User: The target is a bacterial GIY-YIG domain-containing protein.

Target sequence: MFWVYILQCSDDSFYVGHSDDLQKRLYEHETGLFSTCYTFNKRPIQLVFTEQFESRENALARERQLKGWSRAKKIALINSDWDKLILLSKSYFNS

Starting binder: DEEFNEEGFKLMRELARVQRKFKAAGNEVKAQVTEELFLQLIFAFDQGDPEGMEEIKRALKEVQ

Predicted complex (target, then binder):
């Protein structure tokens, strides 16, 4: 079982990651266990999106996809704003 | 591919309409399933995956 997730950091930036143990990974982010992690100096963090997968391969593909999304598109996903997601997809097509 | 994009946008709008229909009818199970199909479609469309898009079309027919 694998997860893809988005964290909202204290500076309002977003971190996209994956894990086979989401609770352990969240604890690591929250406690600053790894000082080289992007989130270390941006705590507290908030979990704002999760998606579960049966395979690591699918989780990794989704993680790469989300990392490539614009901030606006990530916000639309987090807010479940389907009309905005459609609009933002059209904007990319038309430019 | 303009046809791929037009089909994708049409399907996105259809899924959103169907999800709102199920939610308004109080069918939370089918509303949830349709919401998950919408997310899968967005990701398939982003990847230029016509096979994934066809799978979602089929699943949408089955949920209704």
């Amino acid at each position: 079982m694998f997860w893809v997730y988005i964290l909202q950091c204290s500076d309002d930036s977003f971190y996209v990651g994956h894990s086979d143990d989401l609770q352990k990974r969240l604890y690591e982010h929250e406690t600053g266990l790894f000082s080289t992690c992007y989130t270390f100096n941006k705590r507290p963090i908030q979990l704002v999106f999760t998606e579960q997968f049966e395979s690591r391969e699918n989780a990794l593909a989704r993680e790469r996809q989300l990392k490539g999304w614009s901030r606006a598109k990530k916000i639309a996903l987090i807010n479940s704003d389907w009309d905005k997601l459609i609009l933002l997809s059209k904007s990319y097509f038309n430019s | 591919d303009e046809e791929f994009n037009e089909e994708g946008f049409k399907l996105m709008r259809e899924l959103a309409r169907v999800q709102r229909k199920f939610k308004a009818a109080g069918n939370e199970v089918k509303a949830q399933v349709t919401e998950e199909l919408f997310l899968q479609l967005i990701f398939a469309f982003d990847q230029g995956d016509p096979e994934g898009m066809e799978e979602i079309k089929r699943a949408l027919k089955e949920v209704q």

Model: Every structure and outcome here comes from a prediction model, with nothing measured in an assay.

User: The first step makes M12L, F43D and F45K in the binder. M12 rests on target I86, F43 lies against target R62, Q65, L66 and W69, and F45 grazes target S89. What happens?

Model: The calculation favors the trio, which becomes the incumbent, the design to build on. L12 still meets I86, D43 keeps only Q65, and K45 hydrogen-bonds to the backbone of target K90. The pose shifts, bringing binder F4 and N5 to target Y92, so no single substitution can take the credit.

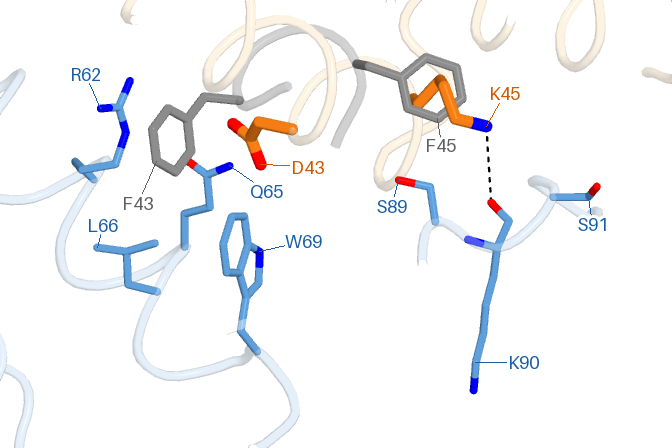
F43D and F45K near target Q65, W69 and K90, with old side chains gray, new ones orange and target residues blue. In every panel, a dashed line is a polar contact in that particular model; the text follows the consensus of the predictions, so the two can differ.

User: What about F9Y, F38Y and D43T? F9 touches target S89, F38 sits on target W82, L85 and I86, and D43 meets target Q65.

Model: They are strongly disfavored, and no reliable pose emerges. A hydroxyl at 38 may suit that hydrophobic patch poorly, though the other substitutions could be responsible.

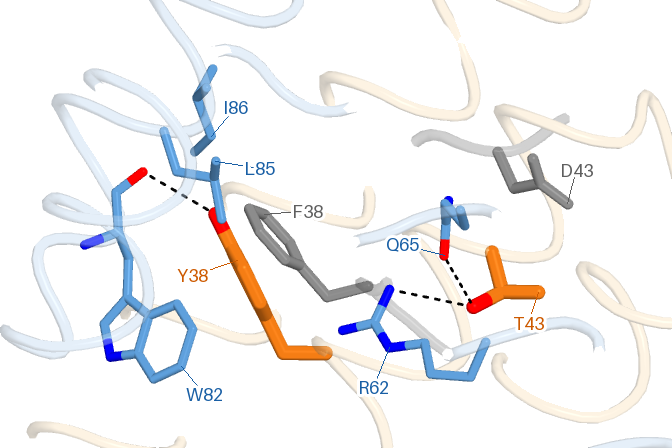
F38Y and D43T with target Q65, W82, L85 and I86.

User: And G48K, at a loop glycine that just brushes target Y92?

Model: The calculation is indifferent, so G48 stays. K48 hydrogen-bonds to target S95, but binder F4 and N5 lose their contacts with Y92, perhaps cancelling the gain.

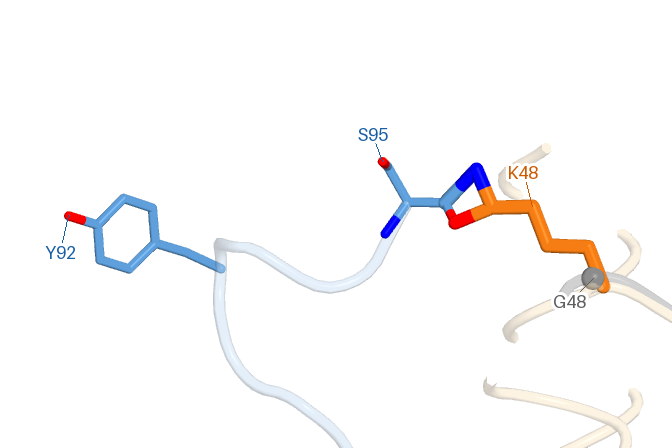
G48K with target Y92 and S95.

User: How do F4V, F9S and F38M fare? The three rings contact target Y92, S89 and the W82, L85, I86 patch, respectively.

Model: The set is heavily disfavored. V4 and S9 hardly reach the target, and M38 retains only W82. Some packing appears elsewhere, but it probably cannot make up for three missing aromatic rings.

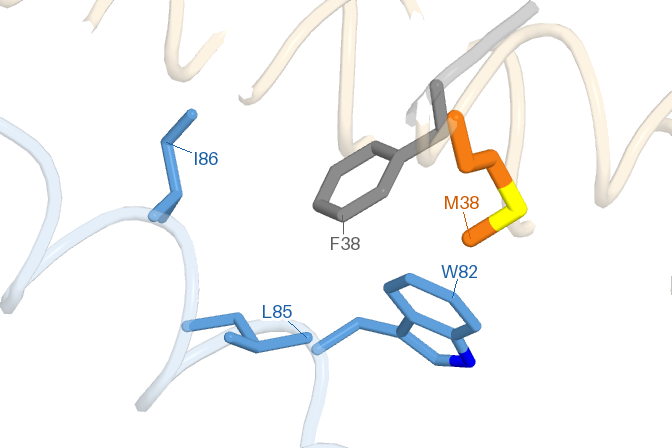
F38M with target W82, L85 and I86.

User: Suppose the step is F9N, E36H and F38Q. F9 meets target S89, E36 lies near the like charge of target E51, and F38 covers the W82 patch.

Model: The calculation disfavors this by a wide margin and cannot place the binder with confidence. A polar amide at 38 plausibly fits the hydrophobic patch badly, but its effect is not isolated.

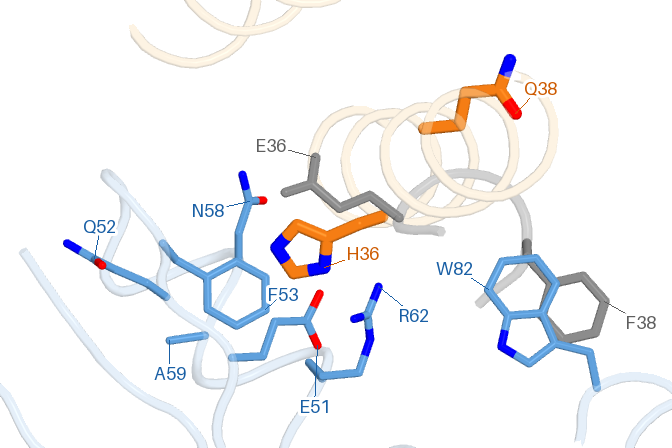
F38Q and E36H laid onto the incumbent's pose, near target E51, R62 and W82.

User: What does E36K do alone, replacing that glutamate beside target E51?

Model: It is favored and joins the incumbent. K36 forms a salt bridge with E51 and a hydrogen bond to the backbone of target Q52. The likely reason is that a repulsion between two acids becomes an attraction.

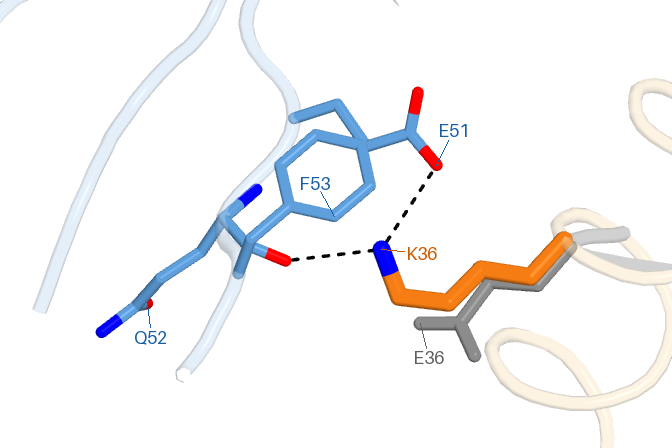
E36K with target E51, Q52 and F53.

User: And R13E, where the arginine leans on target I86?

Model: The result is level, and R13 remains. E13 also leans on I86, suggesting that this contact depends on the side chain's carbon stem more than its charge.

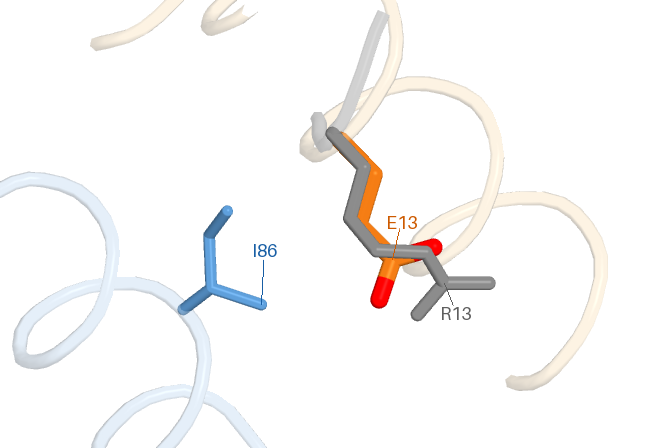
R13E with target I86.

User: Binder L12 also lies against target I86. What comes of L12P?

Model: It is sharply disfavored. P12 still touches I86, so the contacts do not explain the drop. Proline lacks the backbone NH needed for helical hydrogen bonding and probably disturbs the first helix.

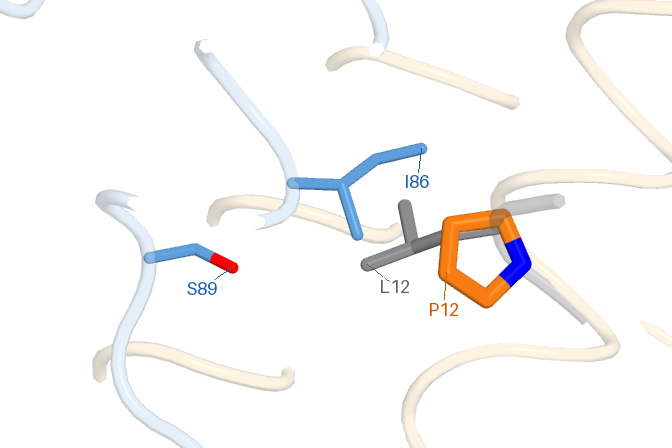
L12P with target I86 and S89.

User: How about D43N, at the aspartate resting on target Q65?

Model: The calculation has no preference, leaving D43 in place. N43 makes the same contact, so the negative charge seems dispensable.

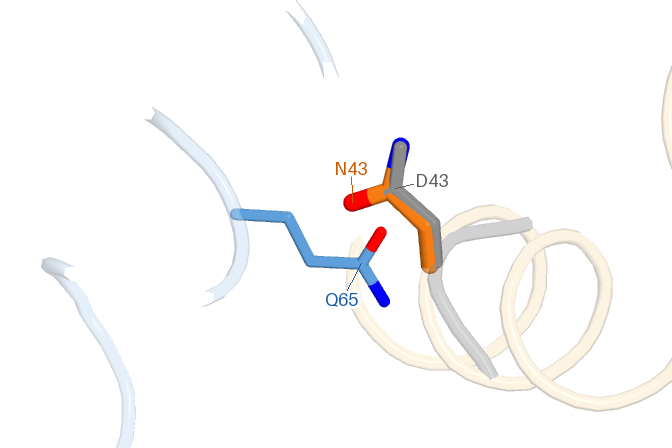
D43N with target Q65.

User: Take R20H, K36E and D46S together. R20 skims target D83, K36 bonds to target E51 and Q52, and D46 forms a salt bridge with target K73.

Model: This step is strongly disfavored and yields no dependable pose. It removes the charges behind both salt bridges and presumably restores the repulsion with E51. Earlier designs hold a pose with E36, however, so that reversal is unlikely to be the whole story.

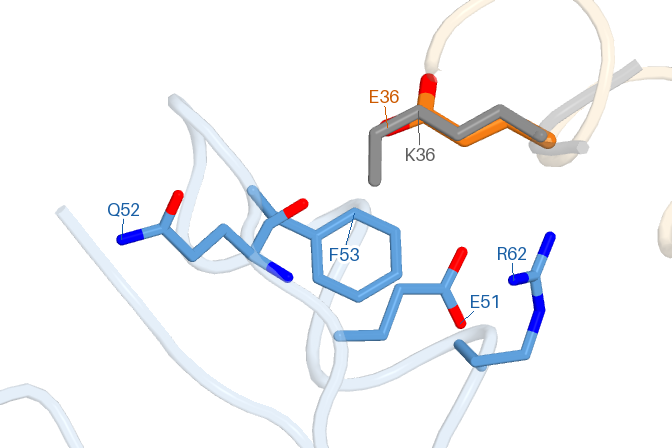
K36E with target E51, Q52, F53 and R62.

User: What about I42L, where the isoleucine sits against target W69?

Model: The calculation favors it, and it is carried forward. L42 keeps the W69 contact, while binder Q19 gains a hydrogen bond to target W82 and binder D46 loses its bridge to target K73. Leucine may fit better or stabilize the helix, but the contacts leave the cause open.

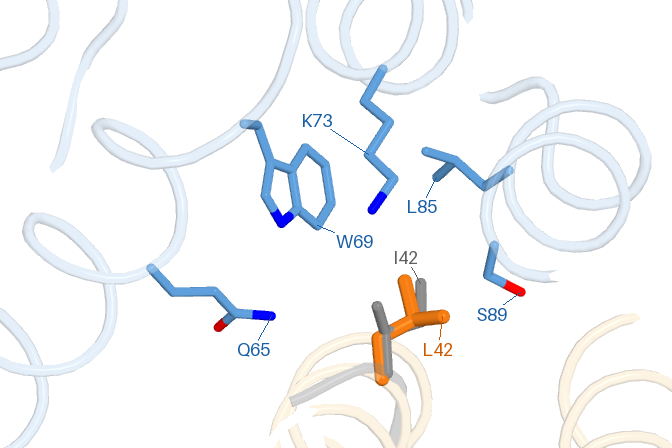
I42L with target W69, K73 and L85.

User: Now consider N5E, E35Q and D43Y. N5 has no consistent partner, E35 lies on target W82, and D43 on target Q65.

Model: They are neither favored nor disfavored, and the incumbent stands. E5 only grazes target S91, while Q35 and Y43 keep the old partners. The larger ring at 43 appears to add little.

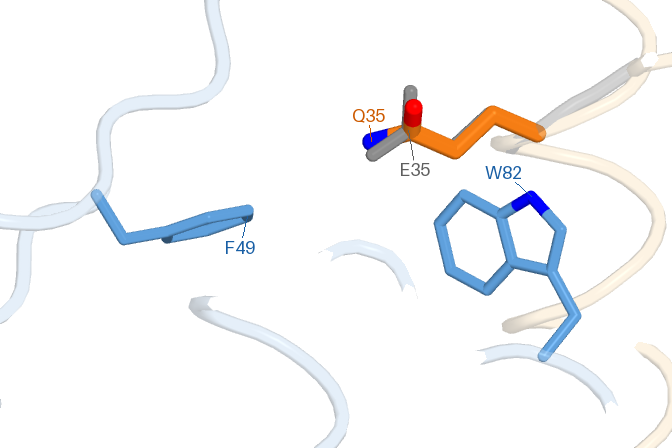
E35Q with target F49 and W82.

User: And E35Q by itself, at that contact with target W82?

Model: It comes out even, so E35 is retained. Glutamine has nearly the same shape and still lies on W82, which suggests that charge matters little here.

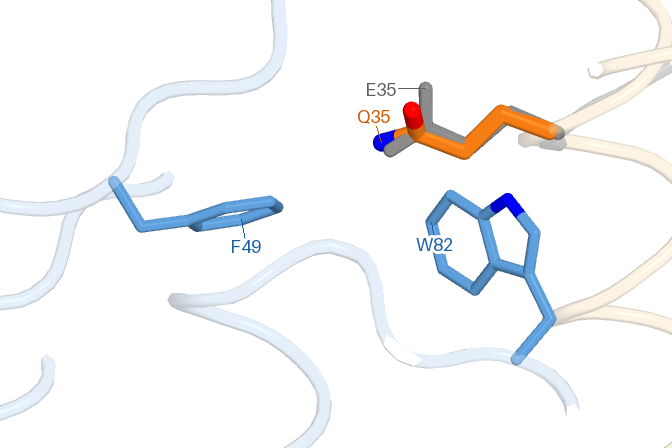
E35Q alone, with target F49 and W82.

User: What follows from N5E, F9I and Q40N? N5 lacks a steady contact, F9 touches target S89 and K90, and Q40 scarcely reaches target R62.

Model: The combination is favored and becomes the incumbent. E5 hydrogen-bonds to the backbone of target S91, I9 nestles against target I86 and K90, and N40 hydrogen-bonds to R62. Binder L42 also reaches target L85. Both helices may be better seated, though each substitution's share is unknown.

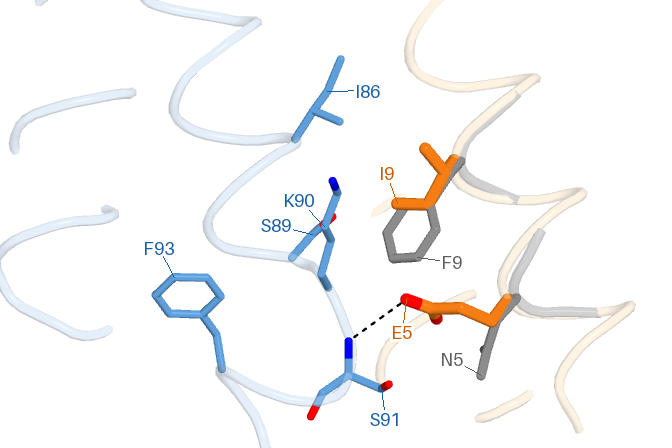
F9I and N5E with target I86, K90 and S91.

User: How do E5Q, R13P and L42H compare? E5 bonds to target S91, R13 is near the like charge of target K90, and L42 contacts target W69 and L85.

Model: The calculation heavily disfavors them. Q5 loses the S91 bond, and P13 touches target I86 while binder I9 leaves it. H42 keeps both partners and adds a hydrogen bond to target S89. A proline within the helix is a likely culprit, and a polar ring among hydrophobic neighbors may also cost something.

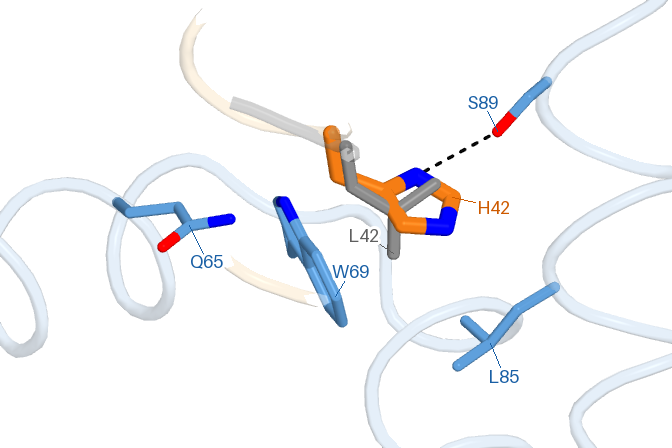
L42H with target W69, L85 and S89.

User: And N40D, where the asparagine hydrogen-bonds to target R62?

Model: The two are effectively tied, so N40 stays. D40 forms a salt bridge with R62, but the cost of stripping water from a charged group may offset the attraction.

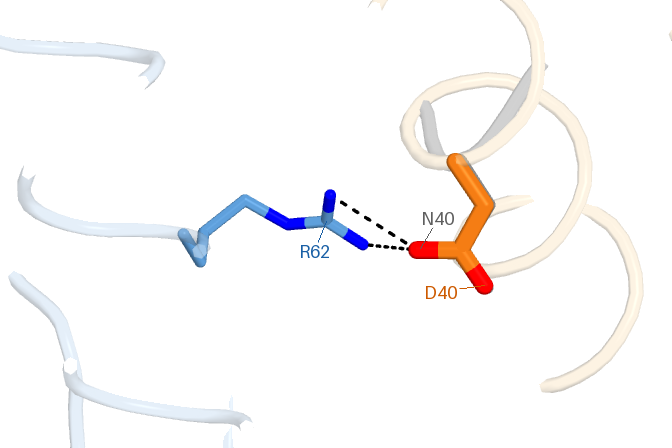
N40D with target R62.

User: Which design is best overall, and what does this target want?

Model: The incumbent carries N5E, F9I, M12L, E36K, Q40N, I42L, F43D and F45K. The calculation strongly favors it over the start and predicts its interface with confidence.

Final binder: DEEFEEEGIKLLRELARVQRKFKAAGNEVKAQVTEKLFLNLLDAKDQGDPEGMEEIKRALKEVQ

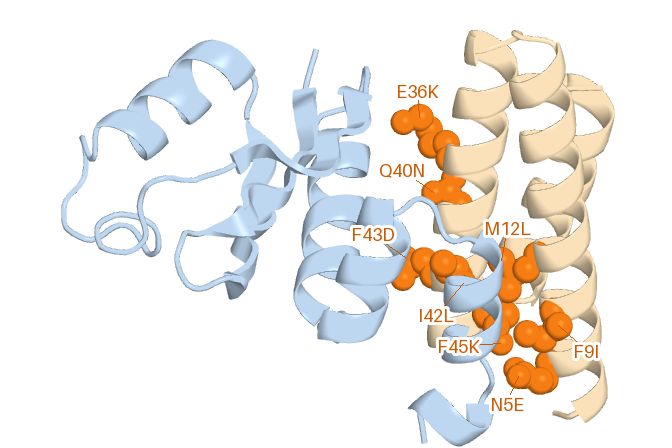
The final complex, with the target pale blue, the binder pale orange and side chains that differ from the start as orange spheres.

The predictions favor a hydrophobic center covering target W69, W82, L85 and I86. The binder supplies I9, L12 and A16 from its first helix, and F38, L39 and L42 from its second, with leucine preferred over isoleucine at 42. F38 looks worth keeping, since every step replacing it is strongly disfavored, although each also changes position 9.

Around that center, the clearest preference is for lysine at binder 36, facing target E51. The favored design also has hydrogen bonds from Q19 to target W82, from N40 to target R62, and from E5 and K45 to the target backbone at S91 and S89, plus a salt bridge from R20 to target D83. Binder positions 13, 35, 40 and 43 tolerate changes in charge, and a new polar contact does not always help.

The predictions argue against proline in the first helix, an acid facing target E51 and, less certainly, smaller or more polar side chains at binder 38 or a polar one at 42.